Designing a minibinder for Euzebya Dabb

The target was Dabb, a stress responsive alpha-beta barrel domain protein from Euzebya.

Target sequence: MLTHIVLFDVDTPDNAEEVVRRLTEMAPKIDVVESLEVGRDVIGSDRSWQIGLIVKLADRDALDTYATHPEHVAVLEFIRAVVTRSAAVDFIS

Starting binder sequence: SNHYELSYEEMVSPVKTWLKHAEAKPEFKEDAKEYKRLLKELEAAKDDEKKRREVFKKAIYAGNGSV

Predicted starting complex, target first:
Amino acid sequence: MLTHIVLFDVDTPDNAEEVVRRLTEMAPKIDVVESLEVGRDVIGSDRSWQIGLIVKLADRDALDTYATHPEHVAVLEFIRAVVTRSAAVDFIS
Amino acid sequence: SNHYELSYEEMVSPVKTWLKHAEAKPEFKEDAKEYKRLLKELEAAKDDEKKRREVFKKAIYAGNGSV
């Protein structure tokens, strides 16, 4: 199983809500997504990121299918217009 | 391997857009540099679907906001 995790900040709170909505609506449209959790941070400390995403996929091939899927590319187009910083990790377990 | 196939234009168009967004933000200077390099690689691989797909994946994974 591959776990894809992204932490990211965006320019405005309205755009943060829009990102969460778009990622949530995207998930059922991509067959290789075994699970997707996305949400806004509730702590707001100096160490906090604004948005967290966790995606579970079968393997590296499934990650490549997810990454290049038209529904994902459409969401990515919006996110890359508004993102201010991000970090990611991908691990096998 | 991935079975969903994008045309050359479907790969280049989003990368050009990502480049524009990165160029507008000084903190994304390295993203912009990488997108420019990868756009040249996409053009060089225009008629090689397997190669241009690998380049497009690099553009997806390389920049801020990869989700």

All structures and binding outcomes described here were computed, not measured.

1. The first mutant carried W18->F in helix 1 of the binder, and predicted binding was improved. Tryptophan had rested against the target's L76 and R80. Phenylalanine kept both contacts and added E77, so the smaller ring may have fitted this target helix better, although hydrogen bonds elsewhere also shifted. This became the best design so far.

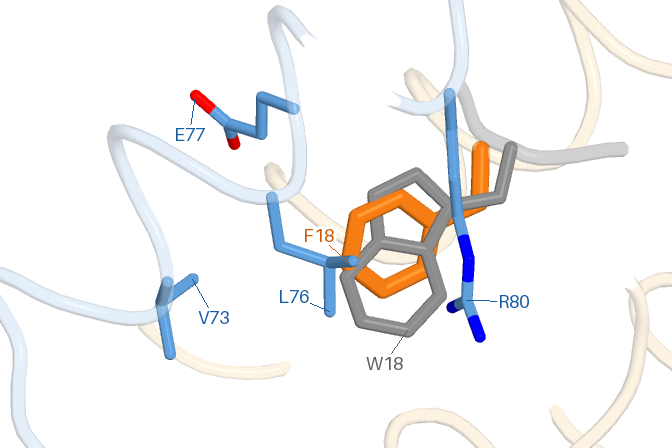
W18->F, with the old side chain in gray, the new one in orange, and target residues V73, L76, E77 and R80 in blue. Dashes in these pictures mark polar contacts in a single prediction; the description keeps to bonds found in a majority of the models.

2. Pairing P14->R in helix 1 with A59->V in helix 3 was predicted to diminish binding. Arginine kept proline's contacts with target V73 and E77 and formed a salt bridge to E77, while valine preserved the backbone hydrogen bond to target R80. The contacts did not explain the decline, and neither edit was kept.

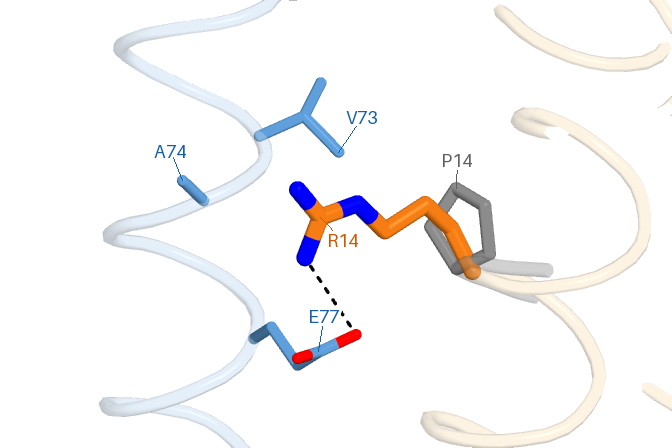
P14->R beside target residues V73, A74 and E77.

3. With E30->K in helix 2 and N64->G in the C-terminal loop, predicted binding was essentially unchanged. Position 30 made no lasting contact with the target in either form. At position 64, a backbone hydrogen bond to target R80 gave way to one with S86, perhaps an even trade. The best design so far stayed as it was.

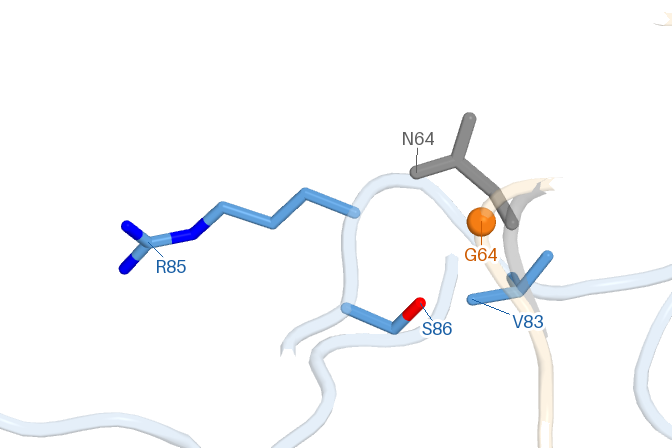
N64->G near target residues V83, R85 and S86.

4. The mutant F28->M, in the loop after helix 1, was inferior by the score. Phenylalanine had lain against target V83 and T84, whereas methionine only grazed V83. A flat, rigid ring probably covered this patch better than a thin, flexible chain could, and F28 was retained.

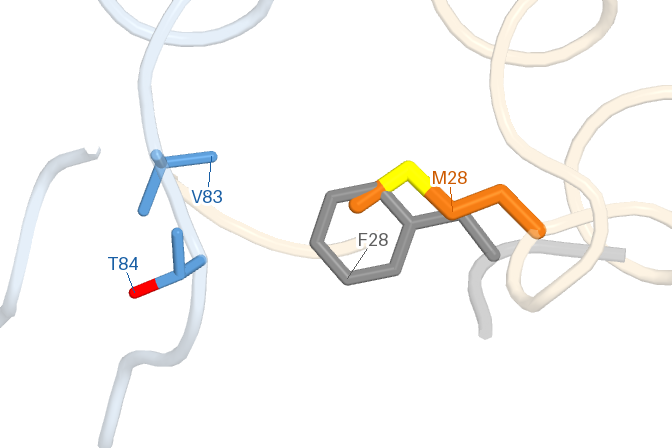
F28->M with target residues V83 and T84.

5. Combining F18->M in helix 1 with K25->R in the following loop gave what was expected to be a weaker binder. Methionine still touched target L76 and R80 but lost E77. Arginine kept lysine's hydrogen bonds to the target backbone at A81 and V83 and added R80. Losing the ring may have outweighed that gain, though the edits were not tested separately. Both were dropped.

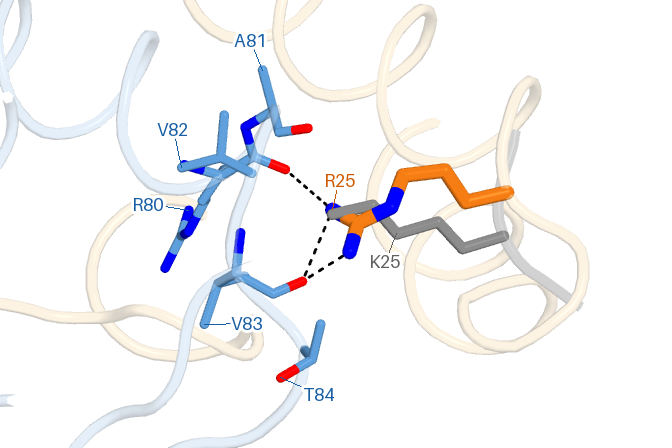
K25->R along the target stretch from R80 to T84.

6. The edits P14->Y in helix 1 and N64->H in the C-terminal loop were together predicted to boost binding. Tyrosine covered target A74 as well as V73 and E77, and histidine kept the backbone bond to target R80 while leaning against R85. Binder L6 also met target P70 and V73, although a few contacts elsewhere were lost. Broader coverage by the rings plausibly helped, but neither edit could be credited alone. Both entered the best design so far, joining F18.

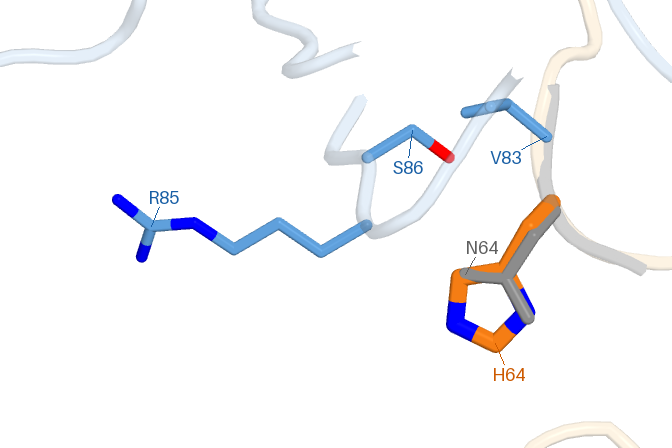
N64->H next to target residues V83, R85 and S86.

7. Helix 3 received F56->Q and A59->M, and predicted binding was greatly reduced. Phenylalanine had sat against target V73, but the polar glutamine met T68 instead, and binder L6 lost its hold on target P70 and V73. Methionine maintained the backbone bond to target R80. Disrupted hydrophobic packing around V73 was a likely cause, though the added bulk at position 59 could have contributed. The mutant was discarded.

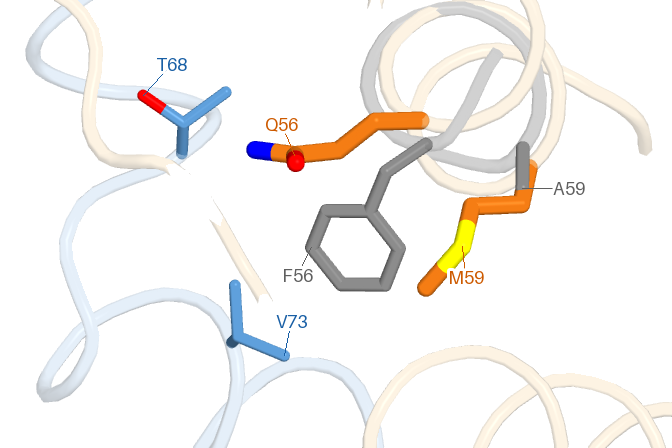
F56->Q and A59->M with target residues T68 and V73.

8. A mutant with L6->E in the N-terminal loop and Y14->F in helix 1 was inferior by the score to the best design so far. Glutamate stayed on target P70 but lost leucine's contact with V73. Phenylalanine held target V73 and E77 but, lacking the hydroxyl, no longer reached A74. Either the charge beside a nonpolar patch or the shorter reach might have been responsible, and L6 and Y14 remained.

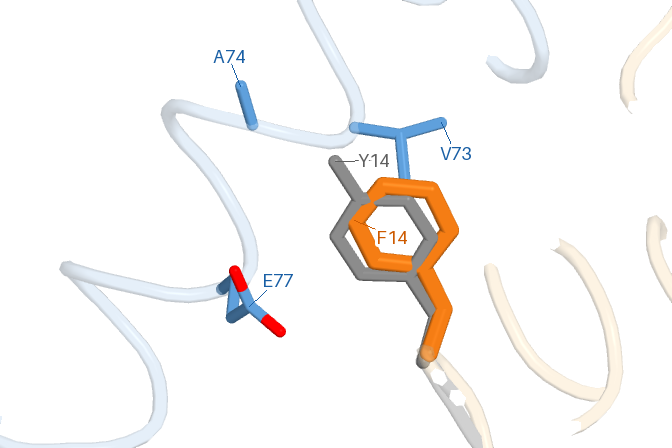
Y14->F beside target residues V73, A74 and E77.

9. At the binder's C-terminus, V67->P left predicted binding about the same. Valine had nestled among target F8, L53, H72 and I79, with its backbone hydrogen bonded to target H4 and Y66. Proline preserved those bonds, added one to H72, and exchanged L53 for L23 and L76. This largely hydrophobic pocket seemed to accept either compact residue. Valine was kept.

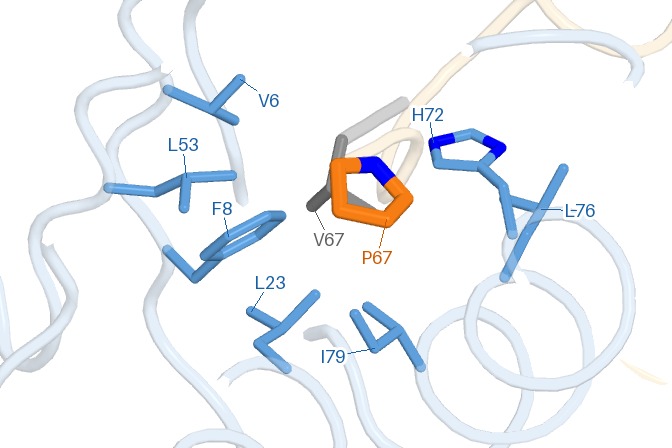
V67->P among target residues V6, F8, L23, L53, H72, L76 and I79.

10. At the same position, V67->L was predicted to diminish binding. Leucine lost target L53 and reached L23, M26, V75 and L76, but its backbone bonded to H72 in place of H4 and Y66. Valine and proline had both held those bonds, which suggested that the longer side chain displaced the terminus and that wider hydrophobic contact did not compensate. The edit was not adopted.

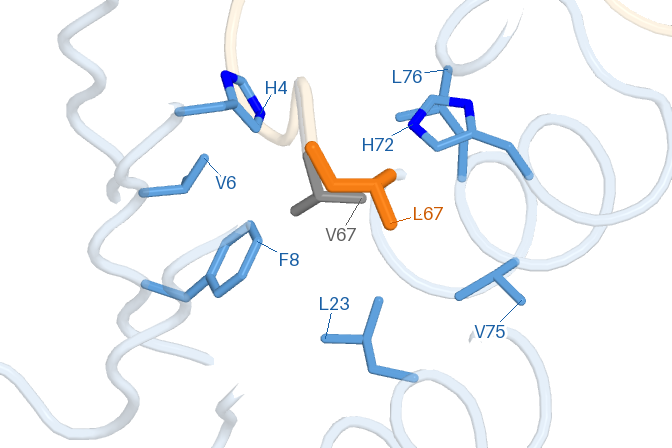
V67->L among target residues H4, V6, F8, L23, H72, V75 and L76.

11. Y4->L in the N-terminal loop and H21->Y in helix 1 produced a mutant expected to be a stronger binder. Position 4 only brushed target P70, before and after. Y21 kept histidine's contacts with target R80 and A81 and extended to E77, while binder T17 lost its hydrogen bond to that glutamate. The larger ring offered the more visible explanation, but its effect was not isolated. Both edits were carried into the best design so far.

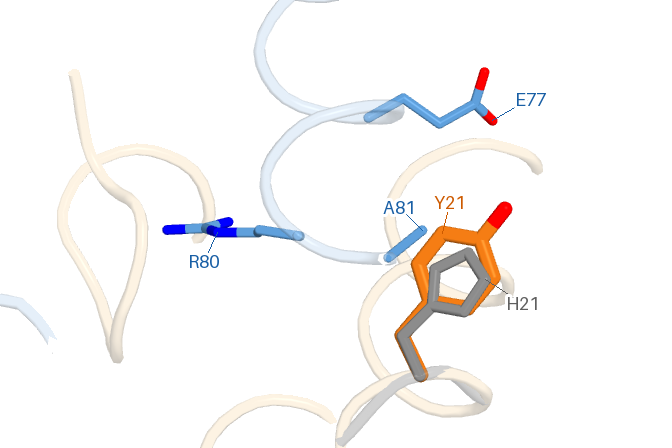
H21->Y with target residues E77, R80 and A81.

12. When F56->E in helix 3 accompanied G65->T in the C-terminal loop, predicted binding was sharply reduced. Glutamate, like glutamine earlier, touched target T68 instead of V73. Threonine gave up glycine's backbone bond to target S86, hydrogen bonding to R80 and touching V83, while binder H64 switched its backbone bond from R80 to S86. Both the missing ring and the rearranged loop may have been costly. Neither edit was retained.

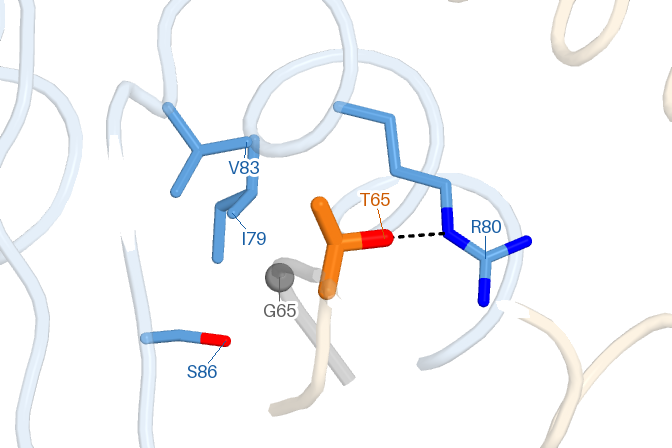
G65->T near target residues I79, R80, V83 and S86.

13. The helix 3 mutant with F56->V and A59->Q was far inferior by the score. Valine lost target V73 and only skimmed T68, and binder I60 also parted from V73. Glutamine added a side-chain hydrogen bond to target R80 alongside the backbone one. Hydrophobicity without the reach of phenylalanine appeared insufficient at position 56, although the edit at 59 clouded that inference. The pair was set aside.

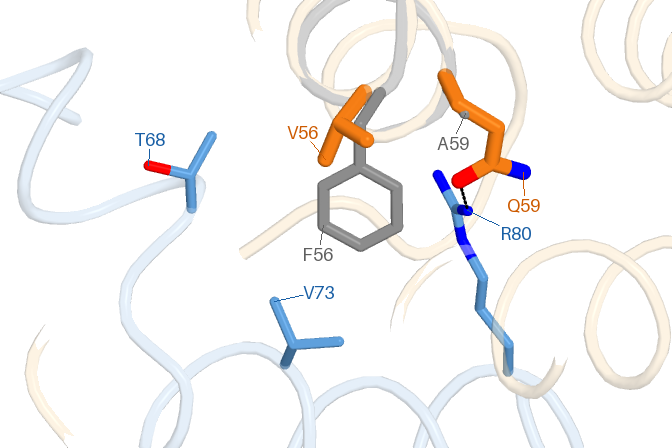
A59->Q and F56->V with target residues T68, V73 and R80.

14. Introducing S1->M at the N-terminus and F18->I in helix 1 reduced predicted binding. Position 1 had no persistent target contact either way. Isoleucine touched only target R80, giving up L76 and E77, so the short, branched side chain probably could not span the surface that phenylalanine had covered. S1 and F18 stayed.

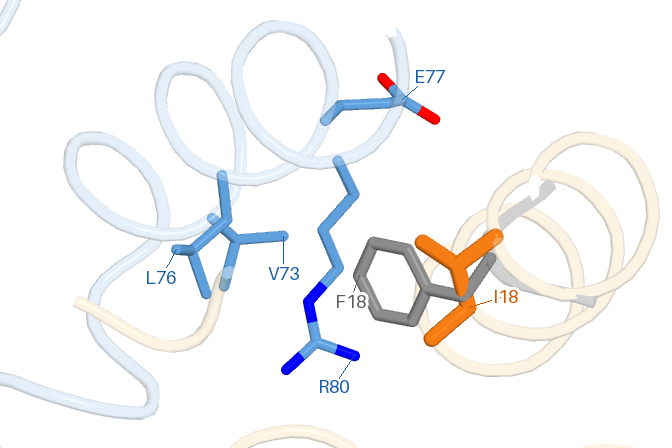
F18->I beside target residues V73, L76, E77 and R80.

15. S1->H at the N-terminus, with T17->R in helix 1, was roughly level by the score with the best design so far. Histidine, like serine, found no stable partner. Arginine added a salt bridge to target E77, which threonine had simply touched. An exposed ion pair may gain little once the costs of shedding water and ordering a long side chain are paid. The edits were not carried forward.

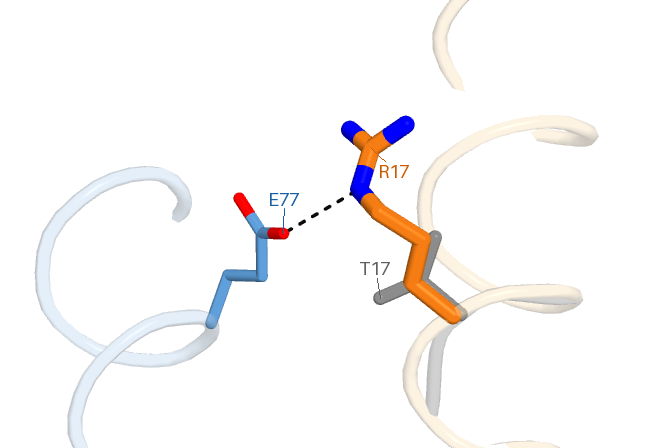
T17->R facing target residue E77.

16. After E5->F in the N-terminal loop and I60->Y in helix 3, predicted binding was about unchanged. Position 5 remained at the fringe of target P70. Tyrosine kept isoleucine's contact with target A67 and its backbone bond to R80, but traded V73 and L76 for H72 and a hydrogen bond to H4. Gains and losses may have cancelled, and neither edit was taken up.

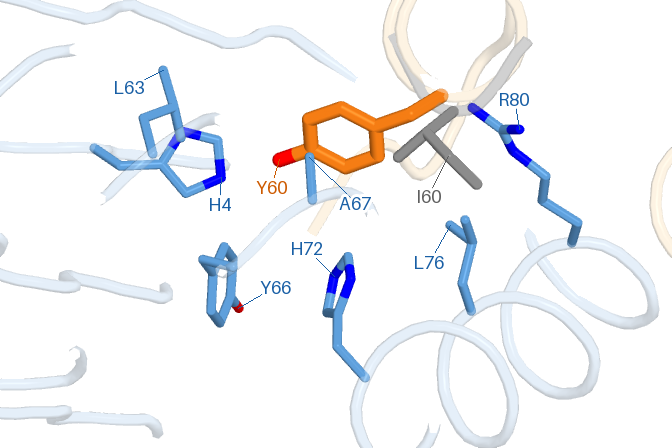
I60->Y among target residues H4, L63, Y66, A67, H72, L76 and R80.

The best design overall was mutant 11, which carried Y4->L, P14->Y, W18->F, H21->Y and N64->H. It was far superior to the starting design by the score, and its interface was predicted with confidence.

Final binder sequence: SNHLELSYEEMVSYVKTFLKYAEAKPEFKEDAKEYKRLLKELEAAKDDEKKRREVFKKAIYAGHGSV

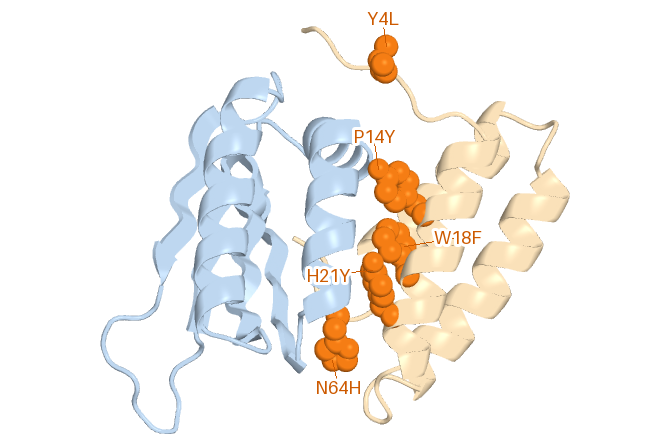
The whole final complex, with the target in pale blue, the binder in pale orange, and side chains that differ from the start as orange spheres.

Against this target, the predictions favored aromatic side chains along binder helix 1: tyrosine at 14, phenylalanine at 18 and tyrosine at 21, together covering the target helix from V73 to A81. At 18, phenylalanine was preferred to the larger tryptophan. They also favored phenylalanine at 28 against target V83 and T84, and a hydrophobic group of binder L6, F56 and I60 around target V73, with tyrosine apparently tolerated at 60.

Polar contacts completed the modelled interface. Target R80 was held by binder Y35 and the backbone at 59, 60, 62 and 64, and target D64 by binder K57 and Y61. In the binder's tail, the favored arrangement had histidine at 64 against target R85, glycine at 65 bonded to target S86, and a compact valine or proline at 67 that preserved the backbone bonds to target H4 and Y66.

The predictions argued most strongly against replacing F56, since every mutant that did so fell steeply, though each carried a second edit. They also disfavored methionine at 28 and leucine at 67 and, with less certainty because the edits were paired, nonaromatic residues at 18, glutamate at 6 and side chains larger than alanine at 59. Mutants with new salt bridges to target E77 showed no predicted gain, whereas each improved mutant had placed a new aromatic ring against that residue and its neighbors.